A binder for the Spo0A C-terminal domain-containing protein from Bacillota, annotated as a sporulation initiation factor, faced a mixed chemical problem: covering hydrophobic side chains on target helices while accommodating the acidic and basic groups around them. All structures here were computed, and every verdict on binding was a prediction drawn from a modelled interface rather than a measurement.

Target sequence: MLSREKVEAVLFKMGMPANVKGFGYIVDCVLILEKDSKIKTTYLYFKVAQQNGTTGQRVERAIRHAFDIVRSCRGDYDVVNHYIGFINCANSPSLSMLTMKIREEALEVPEPQPEKKEENVITGITEDRLLELMRQAYTEFWADMIIRLKK

Starting minibinder, 83 residues: SSAYFKREAVNFLAFAQRQLRRILAVARPEHEREAEQLIARARFLGRRARDHYGEDPDDNELFRENFGRFLIDLRPFLRRVAQ

In silico complex, binder last:
């Protein structure tokens, strides 16, 4: 059972600004999808548009913009990847994955989330350390290119 | 300096995206999903480096950790693909 407040909290955690129109539209979509996971995407946008006095096309565009914000400039990569991913950035798979992940969290007994403890090598990593890692990665890429060119 | 790091990160992430796309084009099926994920991660990190690095200390720290994770995952992948 999803509440509006739970969905909003997840969007905040992803870094989505609450003042973009897509924020509210995404919340509405998730709540509808929880109740009817088989609803066709065009009808989903139509229902949200009716609730908000706008058009399905404007709903679609606002949702795409809101997801672009978290994927491009505001979101924590691990949080955004967990809830909506980066492989298929279209609205429908993003909304479906978001709904599924939130529903799964609401149904399960909360298990301790993986702490960032196992990432000790990365915690507090410096610019200088990253420059060294980049140099090492350049070497790996160049070695691969040379092997491919010799074939 | 942070300006130097930012420039190097942007250049590297653009380079990595191009090379990973070349690798993906000839990848064995078992490597395709991981290559696609690395390309997406590099694109995301490249946008953040270019557009946001240097603006906020907490965001900078998060970027550095995400970039480090990417680099640590990248090298074993390149070795597996070379086999």
């Amino acid at each position: 059972m999803l509440s509006r407040e739970k969905v909003e909290a997840v969007l905040f955690k992803m870094g989505m600004p609450a003042n973009v129109k897509g924020f509210g539209y995404i919340v509405d979509c998730v709540l509808i999808l929880e109740k009817d996971s088989k609803i066709k995407t065009t009808y989903l946008y139509f229902k949200v548009a009716q609730q908000n006095g706008t058009t399905g096309q404007r709903v679609e565009r606002a949702i795409r913009h809101a997801f672009d914000i978290v994927r491009s400039c505001r979101g924590d990569y691990d949080v955004v990847n967990h809830y909506i991913g980066f492989i298929n950035c279209a609205n429908s798979p993003s909304l479906s994955m978001l709904t599924m992940k939130i529903r799964e969290e609401a149904l399960e007994v909360p298990e301790p989330q993986p702490e960032k403890k196992e990432e000790n090598v990365i915690t507090g990593i410096t610019e200088d350390r990253l420059l060294e890692l980049m140099r090492q990665a350049y070497t790996e890429f160049w070695a691969d290119m040379i092997i491919r060119l010799k074939k | 300096s942070s300006a130097y790091f930012k420039r190097e990160a942007v250049n590297f992430l653009a380079f990595a995206q191009r090379q990973l796309r070349r690798i993906l084009a000839v990848a064995r099926p078992e490597h395709e999903r991981e290559a696609e994920q690395l390309i997406a991660r590099a694109r995301f990190l490249g946008r953040r480096a270019r557009d946001h690095y240097g603006e906020d200390p907490d965001d900078n720290e998060l970027f550095r950790e995400n970039f480090g994770r990417f680099l640590i995952d990248l090298r074993p992948f390149l070795r597996r693909v070379a086999q």

In the starting model, binder helices 1 and 3 lay along the target stretch from Glu127 to Phe141, with binder Phe5, Phe12, Phe15, Phe67 and Leu71 against its hydrophobic residues. Binder helix 2 met a separate patch around target Ser72, Tyr77 and Phe86. Each trial applied script-chosen swaps to the parent sequence, meaning the best design up to that point.

Trial 1 changed phenylalanine 44 to glycine, arginine 48 to tryptophan and histidine 52 to tyrosine, all in helix 2, and was predicted to improve binding. Position 44 gave up packing against target Arg71, Tyr77 and Phe86 for a backbone hydrogen bond to Ser72. Trp48 replaced a hydrogen bond to the target Cys73 backbone with packing on His65, Ile69 and Ser72, while Tyr52, unlike the barely engaged histidine, hydrogen-bonded to target Arg61, Arg64 and His65. Aromatic rings probably suited this partly basic surface, although no swap was isolated. All three were carried forward.

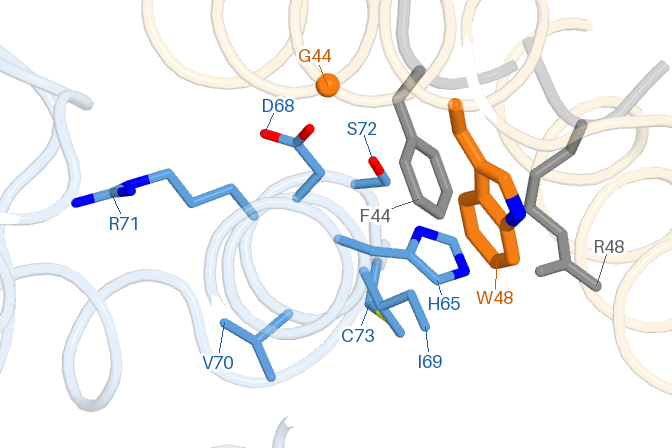
Phenylalanine 44 to glycine and arginine 48 to tryptophan near target His65, Ile69 and Ser72, with old side chains gray, new ones orange and target residues blue. These views use one predicted model apiece and draw its polar contacts as dashes; only those that persist from model to model count as bonds in the text.

Trial 2, phenylalanine 12 to valine with valine 26 to glutamine, gave a poorer predicted binder. In helix 1, Phe12 had spanned target Met134, Ala137, Tyr138 and Phe141, whereas valine reached only Met134 and Tyr138. Position 26 merely grazed target Arg148 either way, so reduced hydrophobic coverage was the likelier cause.

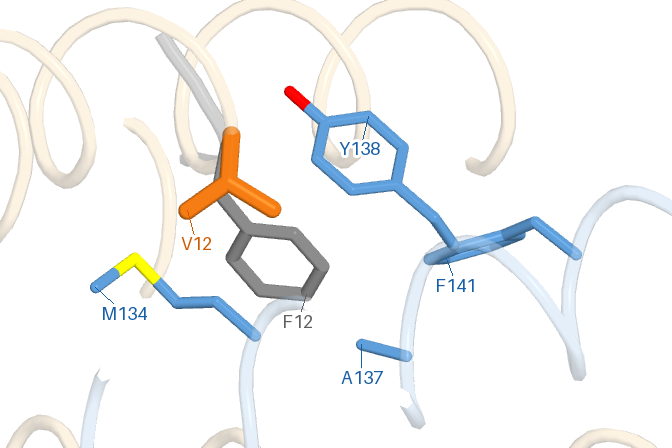
Phenylalanine 12 to valine beside target Met134, Ala137, Tyr138 and Phe141.

In trial 3, glutamine 19 to glycine, glycine 44 to serine and asparagine 66 to aspartate were together predicted to be neutral. Gly19 largely surrendered the packing on target Phe141 and Met145, and Ser44 traded its bond to target Ser72 for contact with Asp68 and Arg71. In helix 3, Asp66 gained a salt bridge to target Arg74 and a hydrogen bond to Ser72. Gains and losses may have cancelled, and the parent sequence was kept.

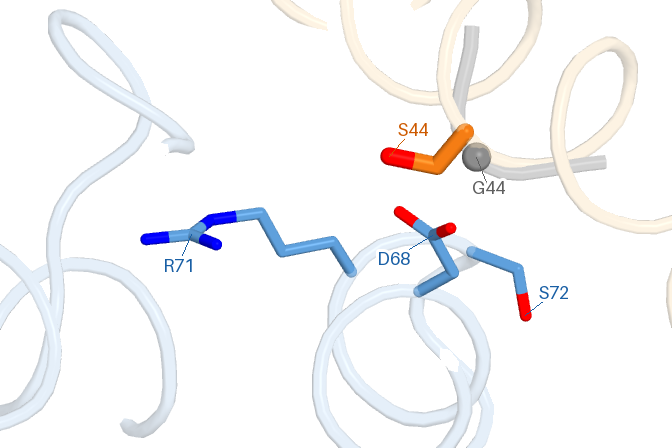
Glycine 44 to serine beside target Asp68, Arg71 and Ser72.

Trial 4 combined tyrosine 52 to aspartate, leucine 78 to isoleucine and valine 81 to asparagine, and was predicted to weaken binding. Asp52 formed a salt bridge with target Arg61 but lost the ring's packing on that residue and its hydrogen bond to target Arg64. In helix 3, Ile78 added contact with target Asp144, and position 81 stayed peripheral. The new charge pair was perhaps a poor substitute for tyrosine's broader fit.

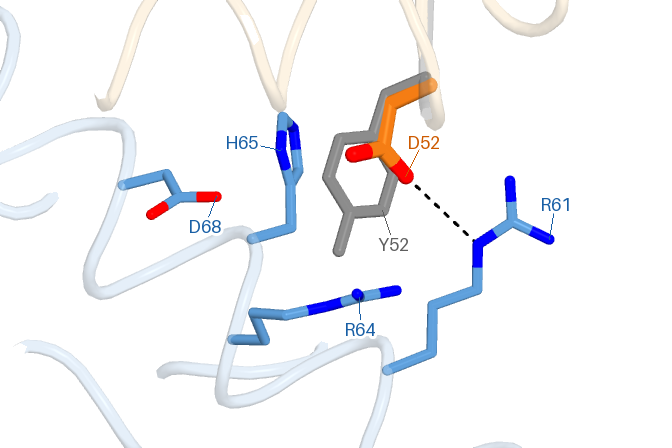
Tyrosine 52 to aspartate among target Arg61, Arg64, His65 and Asp68.

With leucine 62 to valine and leucine 78 to phenylalanine, the trial 5 design was predicted to bind worse. Val62 settled against target Pro17, which leucine had only brushed, and Phe78 kept target Glu140 and Phe141 while adding Asp144. These local gains did not explain the result, although binder contacts with target Tyr77, Asp78 and Phe86 disappeared elsewhere.

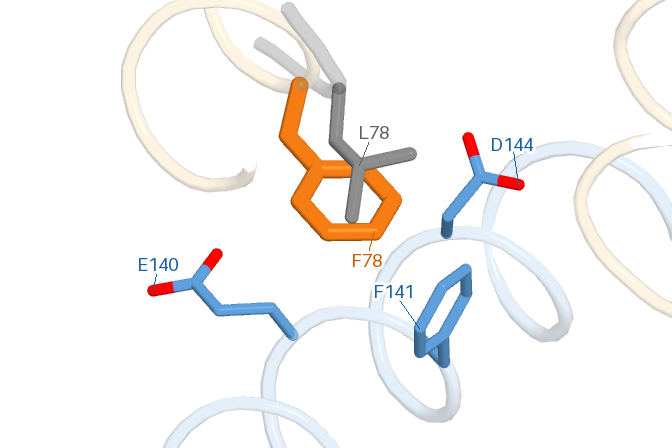
Leucine 78 to phenylalanine beside target Glu140, Phe141 and Asp144.

Trial 6 introduced tryptophan 48 to arginine, phenylalanine 67 to leucine and leucine 78 to phenylalanine, and was predicted to impair binding severely. Arg48 held no stable contact where tryptophan had covered target His65, Ile69 and Ser72. Leu67 kept target Leu130 but lost Met134, and Phe78 had the same partners as before. Replacing a broad ring with a flexible cation near basic target residues plausibly did much of the damage.

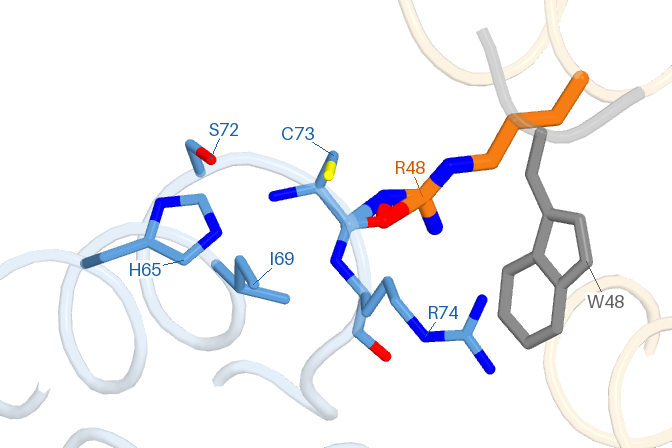
Tryptophan 48 to arginine near target His65, Ile69, Ser72 and Arg74.

Asparagine 11 to phenylalanine and leucine 74 to tyrosine, in trial 7, left predicted binding about the same. Position 11 remained at the margin of target Tyr138. Tyr74 lost leucine's packing on target Phe141 and only skimmed Ala137, and binder Phe12, Ala16 and Leu20 also lost contact with that target ring. The contacts did not show why this was tolerated, and neither swap was retained.

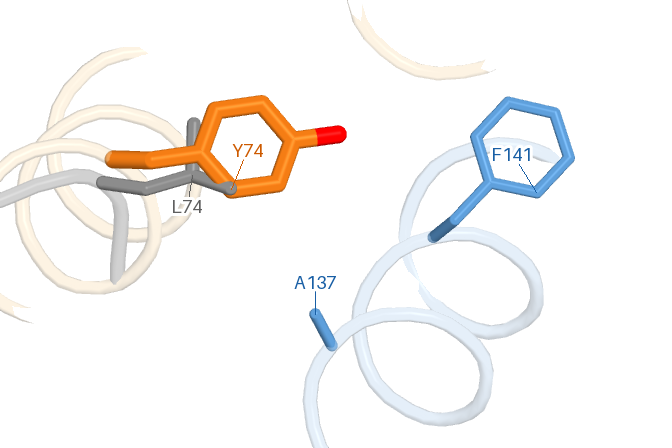
Leucine 74 to tyrosine beside target Ala137 and Phe141.

Trial 8 paired glycine 44 to aspartate with arginine 69 to histidine and was predicted to be strongly deleterious. Asp44 lost the backbone bond to target Ser72 and brought its carboxylate close to target Asp68. In helix 3, His69 kept contact with target Val121 and added hydrogen bonds to Arg74 and Asn120. Since serine at position 44 had been tolerated in trial 3, charge repulsion seemed a better explanation than the mere presence of a side chain.

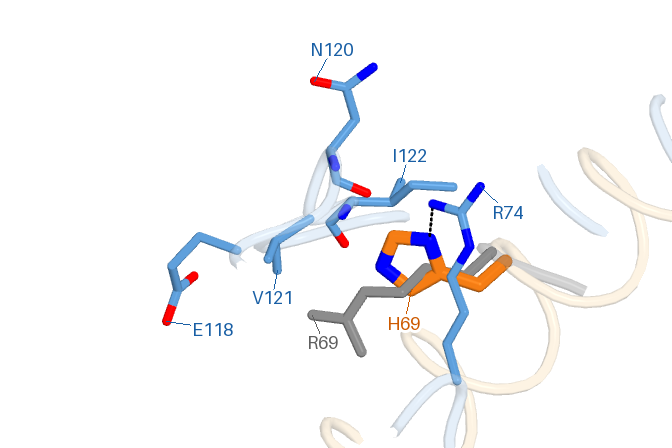
Arginine 69 to histidine near target Arg74, Asn120 and Val121.

Trial 9, glutamine 19 to alanine with aspartate 51 to glutamate, was predicted to weaken binding. Ala19 retained target Phe141 but not Met145. Glu51 preserved the backbone bond to target Arg61 yet lost the salt bridge to target Arg64, and several helix 2 contacts with target Ser72 vanished. Even with the charge conserved, an extra methylene may have spoiled the local geometry.

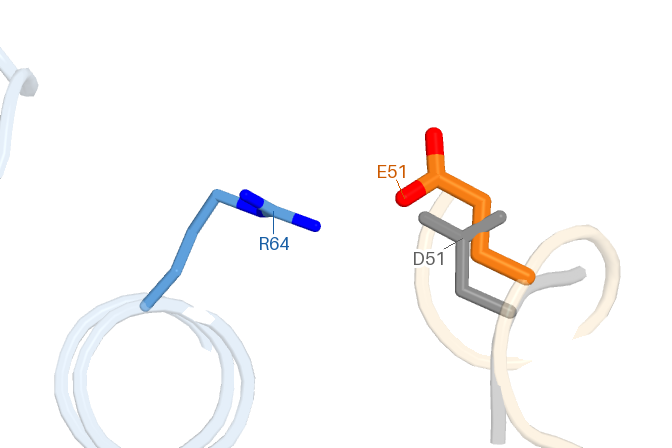
Aspartate 51 to glutamate beside target Arg64.

In trial 10, phenylalanine 67 to isoleucine and alanine 82 to lysine produced a better predicted binder. Ile67 kept target Leu130 and lost Met134. At the end of helix 3, where alanine had scarcely reached target Asp144, Lys82 lay against Ala143 and Asp144 and hydrogen-bonded to the Glu140 backbone. A long cationic side chain plausibly suited this acidic stretch, though the two effects were not separated. Both swaps entered the parent sequence.

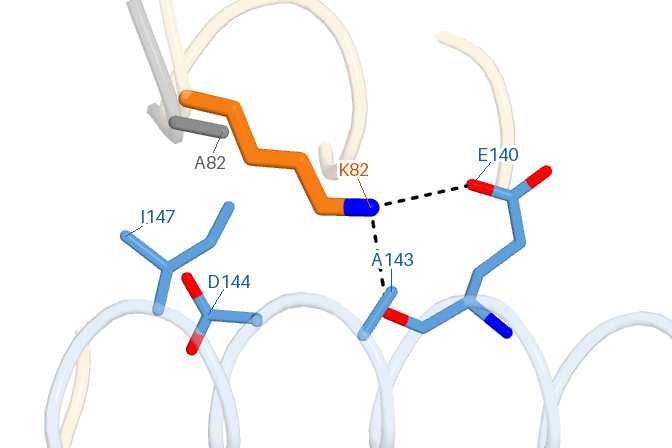
Alanine 82 to lysine near target Glu140, Ala143, Asp144 and Ile147.

Trial 11 changed alanine 40 to tryptophan and asparagine 66 to aspartate, and was predicted to strengthen binding. Trp40 lost alanine's contact with target Phe86 and hardly touched Ser72. Asp66 turned a glancing contact into a salt bridge with target Arg74, while binder Arg47 and Trp48 gained hydrogen bonds to target Ser72 and His65, respectively. The bridge may have helped, but it had also formed in the neutral trial 3, so a resettling of helix 2 could have mattered too. Both swaps were carried forward.

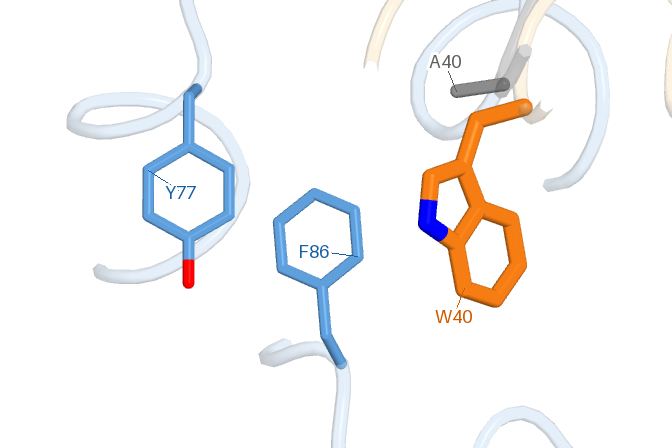
Alanine 40 to tryptophan with target Tyr77 and Phe86.

The trial 12 swaps, aspartate 66 to alanine, arginine 69 to glutamine and arginine 75 to isoleucine, were predicted to be neutral. Ala66 lost the bridge to target Arg74, while Gln69 removed a positive charge from beside that residue and loosened contact with target Ile122. Ile75 exchanged polar bonds to target Gln136 and Glu140 for packing on Ala137. Reduced repulsion and new packing may have offset the lost bridges. The parent sequence stood.

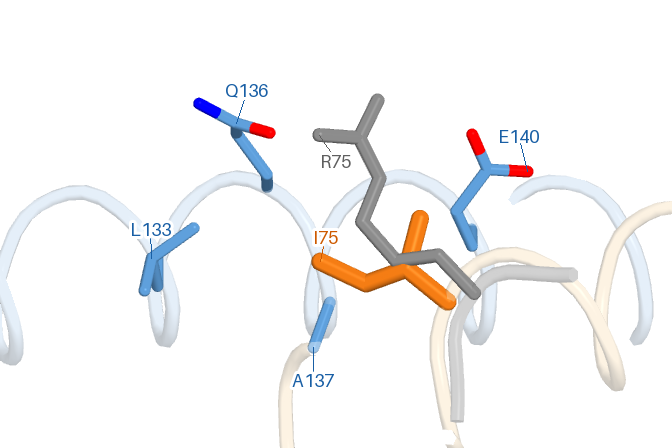
Arginine 75 to isoleucine near target Leu133, Gln136, Ala137 and Glu140.

Trial 13 combined phenylalanine 12 to glutamate, arginine 41 to tyrosine and arginine 69 to lysine, and gave a far poorer predicted binder. The variant could not be placed reliably on the target, so its contacts were unknown. In the parent sequence, Arg41 was marginal, Arg69 touched target Ile122, and Phe12 sat among target Met134, Ala137, Tyr138 and Phe141. The cost of burying a carboxylate in that hydrophobic patch was the most plausible cause.

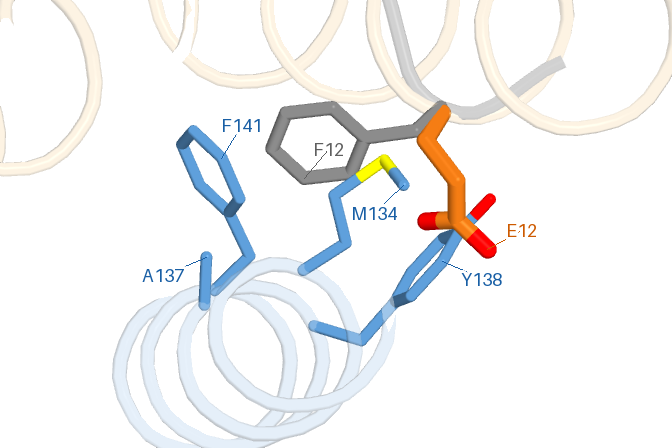
Phenylalanine 12 to glutamate, laid onto the parent sequence's pose, with target Met134, Ala137, Tyr138 and Phe141.

Aspartate 51 to glutamate and leucine 62 to serine, in trial 14, were predicted to impair binding greatly. Position 51 kept its backbone bond to target Arg61, while Ser62 exchanged packing on target Pro17 for a hydrogen bond to Asn19. Lost nonpolar contact may have contributed, and Glu51 had also featured in trial 9, but these modest changes did not account for so large an effect.

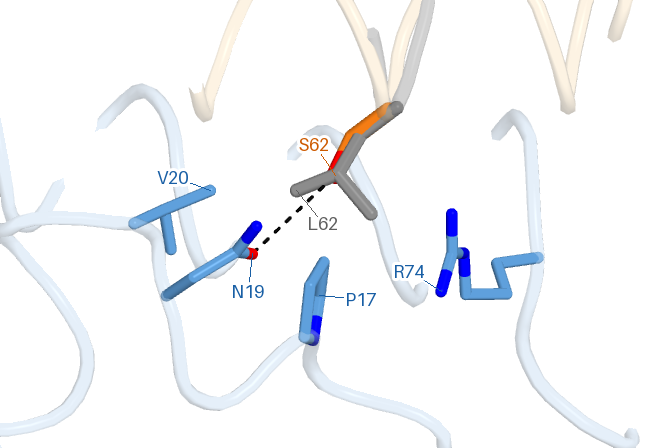
Leucine 62 to serine near target Pro17, Asn19, Val20 and Arg74.

After aspartate 66 to lysine and arginine 75 to valine, the trial 15 design was predicted to bind far worse. Lys66 paired with target Glu118 instead of Arg74, and binder Glu65 lost its own bridge to that arginine. Val75 touched target Gln136, Ala137 and Glu140 without polar bonds. Because trial 12 had tolerated uncharged residues at both positions, the likelier fault was added positive charge near target Arg74, with binder Arg69 still present.

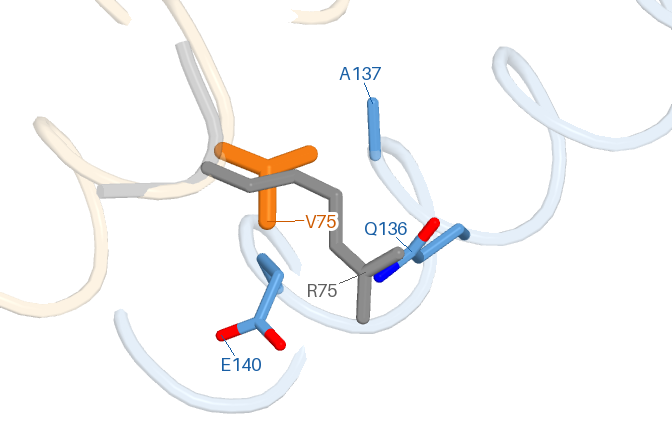
Arginine 75 to valine beside target Gln136, Ala137 and Glu140.

Trial 16 introduced leucine 45 to aspartate, glutamate 55 to glutamine and leucine 71 to phenylalanine, a set predicted to be strongly deleterious. Asp45 replaced packing on target Cys73 with a hydrogen bond to Ser72, and the loop residue Gln55 lost a salt bridge to target Arg61. Phe71 added target Leu130 and Ala137 to leucine's partners, Leu133 and Met134. Lost packing, lost charge pairing or crowding by the ring could each have contributed.

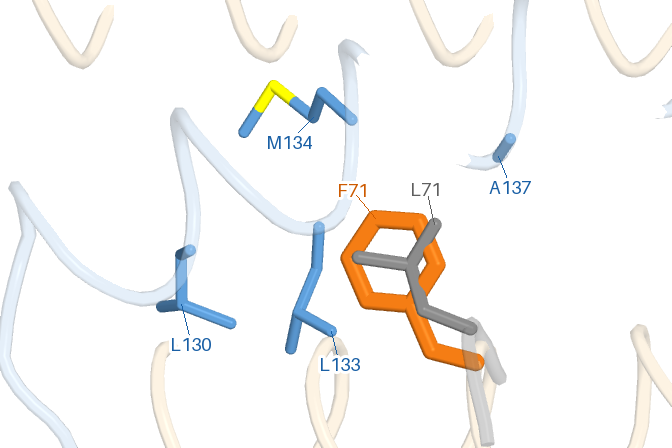
Leucine 71 to phenylalanine among target Leu130, Leu133, Met134 and Ala137.

In trial 17, serine 2 to arginine, tyrosine 4 to isoleucine and tryptophan 48 to lysine were predicted to weaken binding sharply. Arg2 turned a hydrogen bond with target Glu127 into a salt bridge, but Ile4 lost tyrosine's contact with target Leu131. Lys48 only grazed target Ile69, where tryptophan had engaged His65, Ile69 and Cys73. As in trial 6, a flexible cation appeared unable to replace the indole.

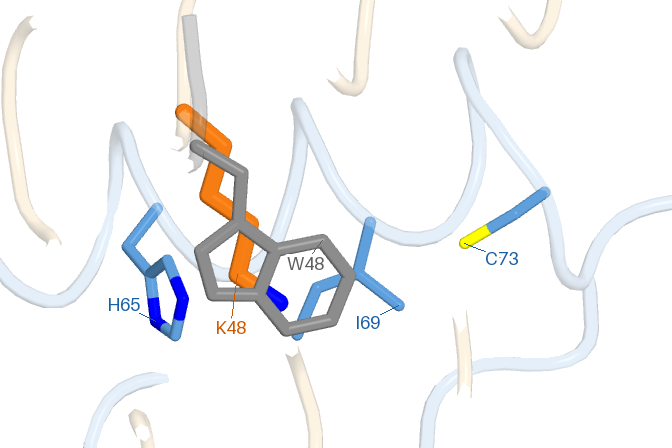
Tryptophan 48 to lysine beside target His65, Ile69 and Cys73.

The best design overall came from trial 11: SSAYFKREAVNFLAFAQRQLRRILAVARPEHEREAEQLIWRARGLGRWARDYYGEDPDDNELFREDIGRFLIDLRPFLRRVKQ

It carried Trp40, Gly44, Trp48, Tyr52, Asp66, Ile67 and Lys82, had a confidently modelled interface, and was predicted to bind far better than the start.

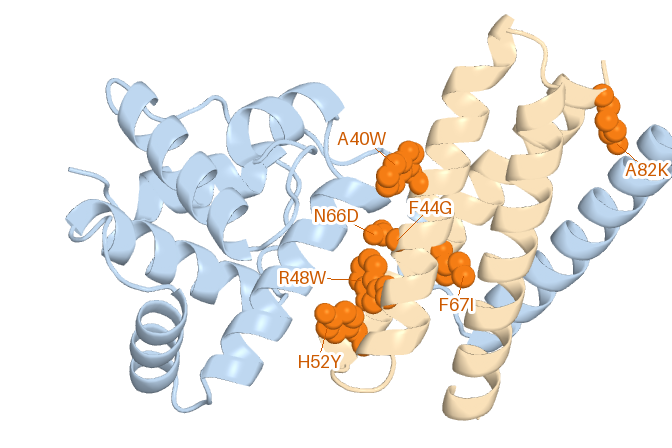
The final complex, with the target pale blue, the binder pale orange and side chains that differ from the start as orange spheres.

The predictions favored a binder that covered two target surfaces, although grouped swaps made each positional preference an inference. Along target Leu130 to Phe141, they favored a large hydrophobic residue at binder position 12, supported by aromatic Phe5 and Phe15 and aliphatic Ile67, Leu71 and Leu78. Along target Arg61 to Arg74, they favored binder Trp48 and Tyr52, a small uncharged residue at 44, aspartate over glutamate at 51, and retention of Leu45, Glu55 and nearby Leu62. Binder Asp66 and Arg75 supplied complementary charges but were replaceable in one combination, and the Lys82 contacts did not persist in the final model. The predictions disfavored shrinking or charging binder position 12, placing cations at 48 or 66, and placing aspartate at 44, 45 or 52. A new salt bridge or hydrogen bond was generally a poor trade for established packing at positions 45, 52 and 62.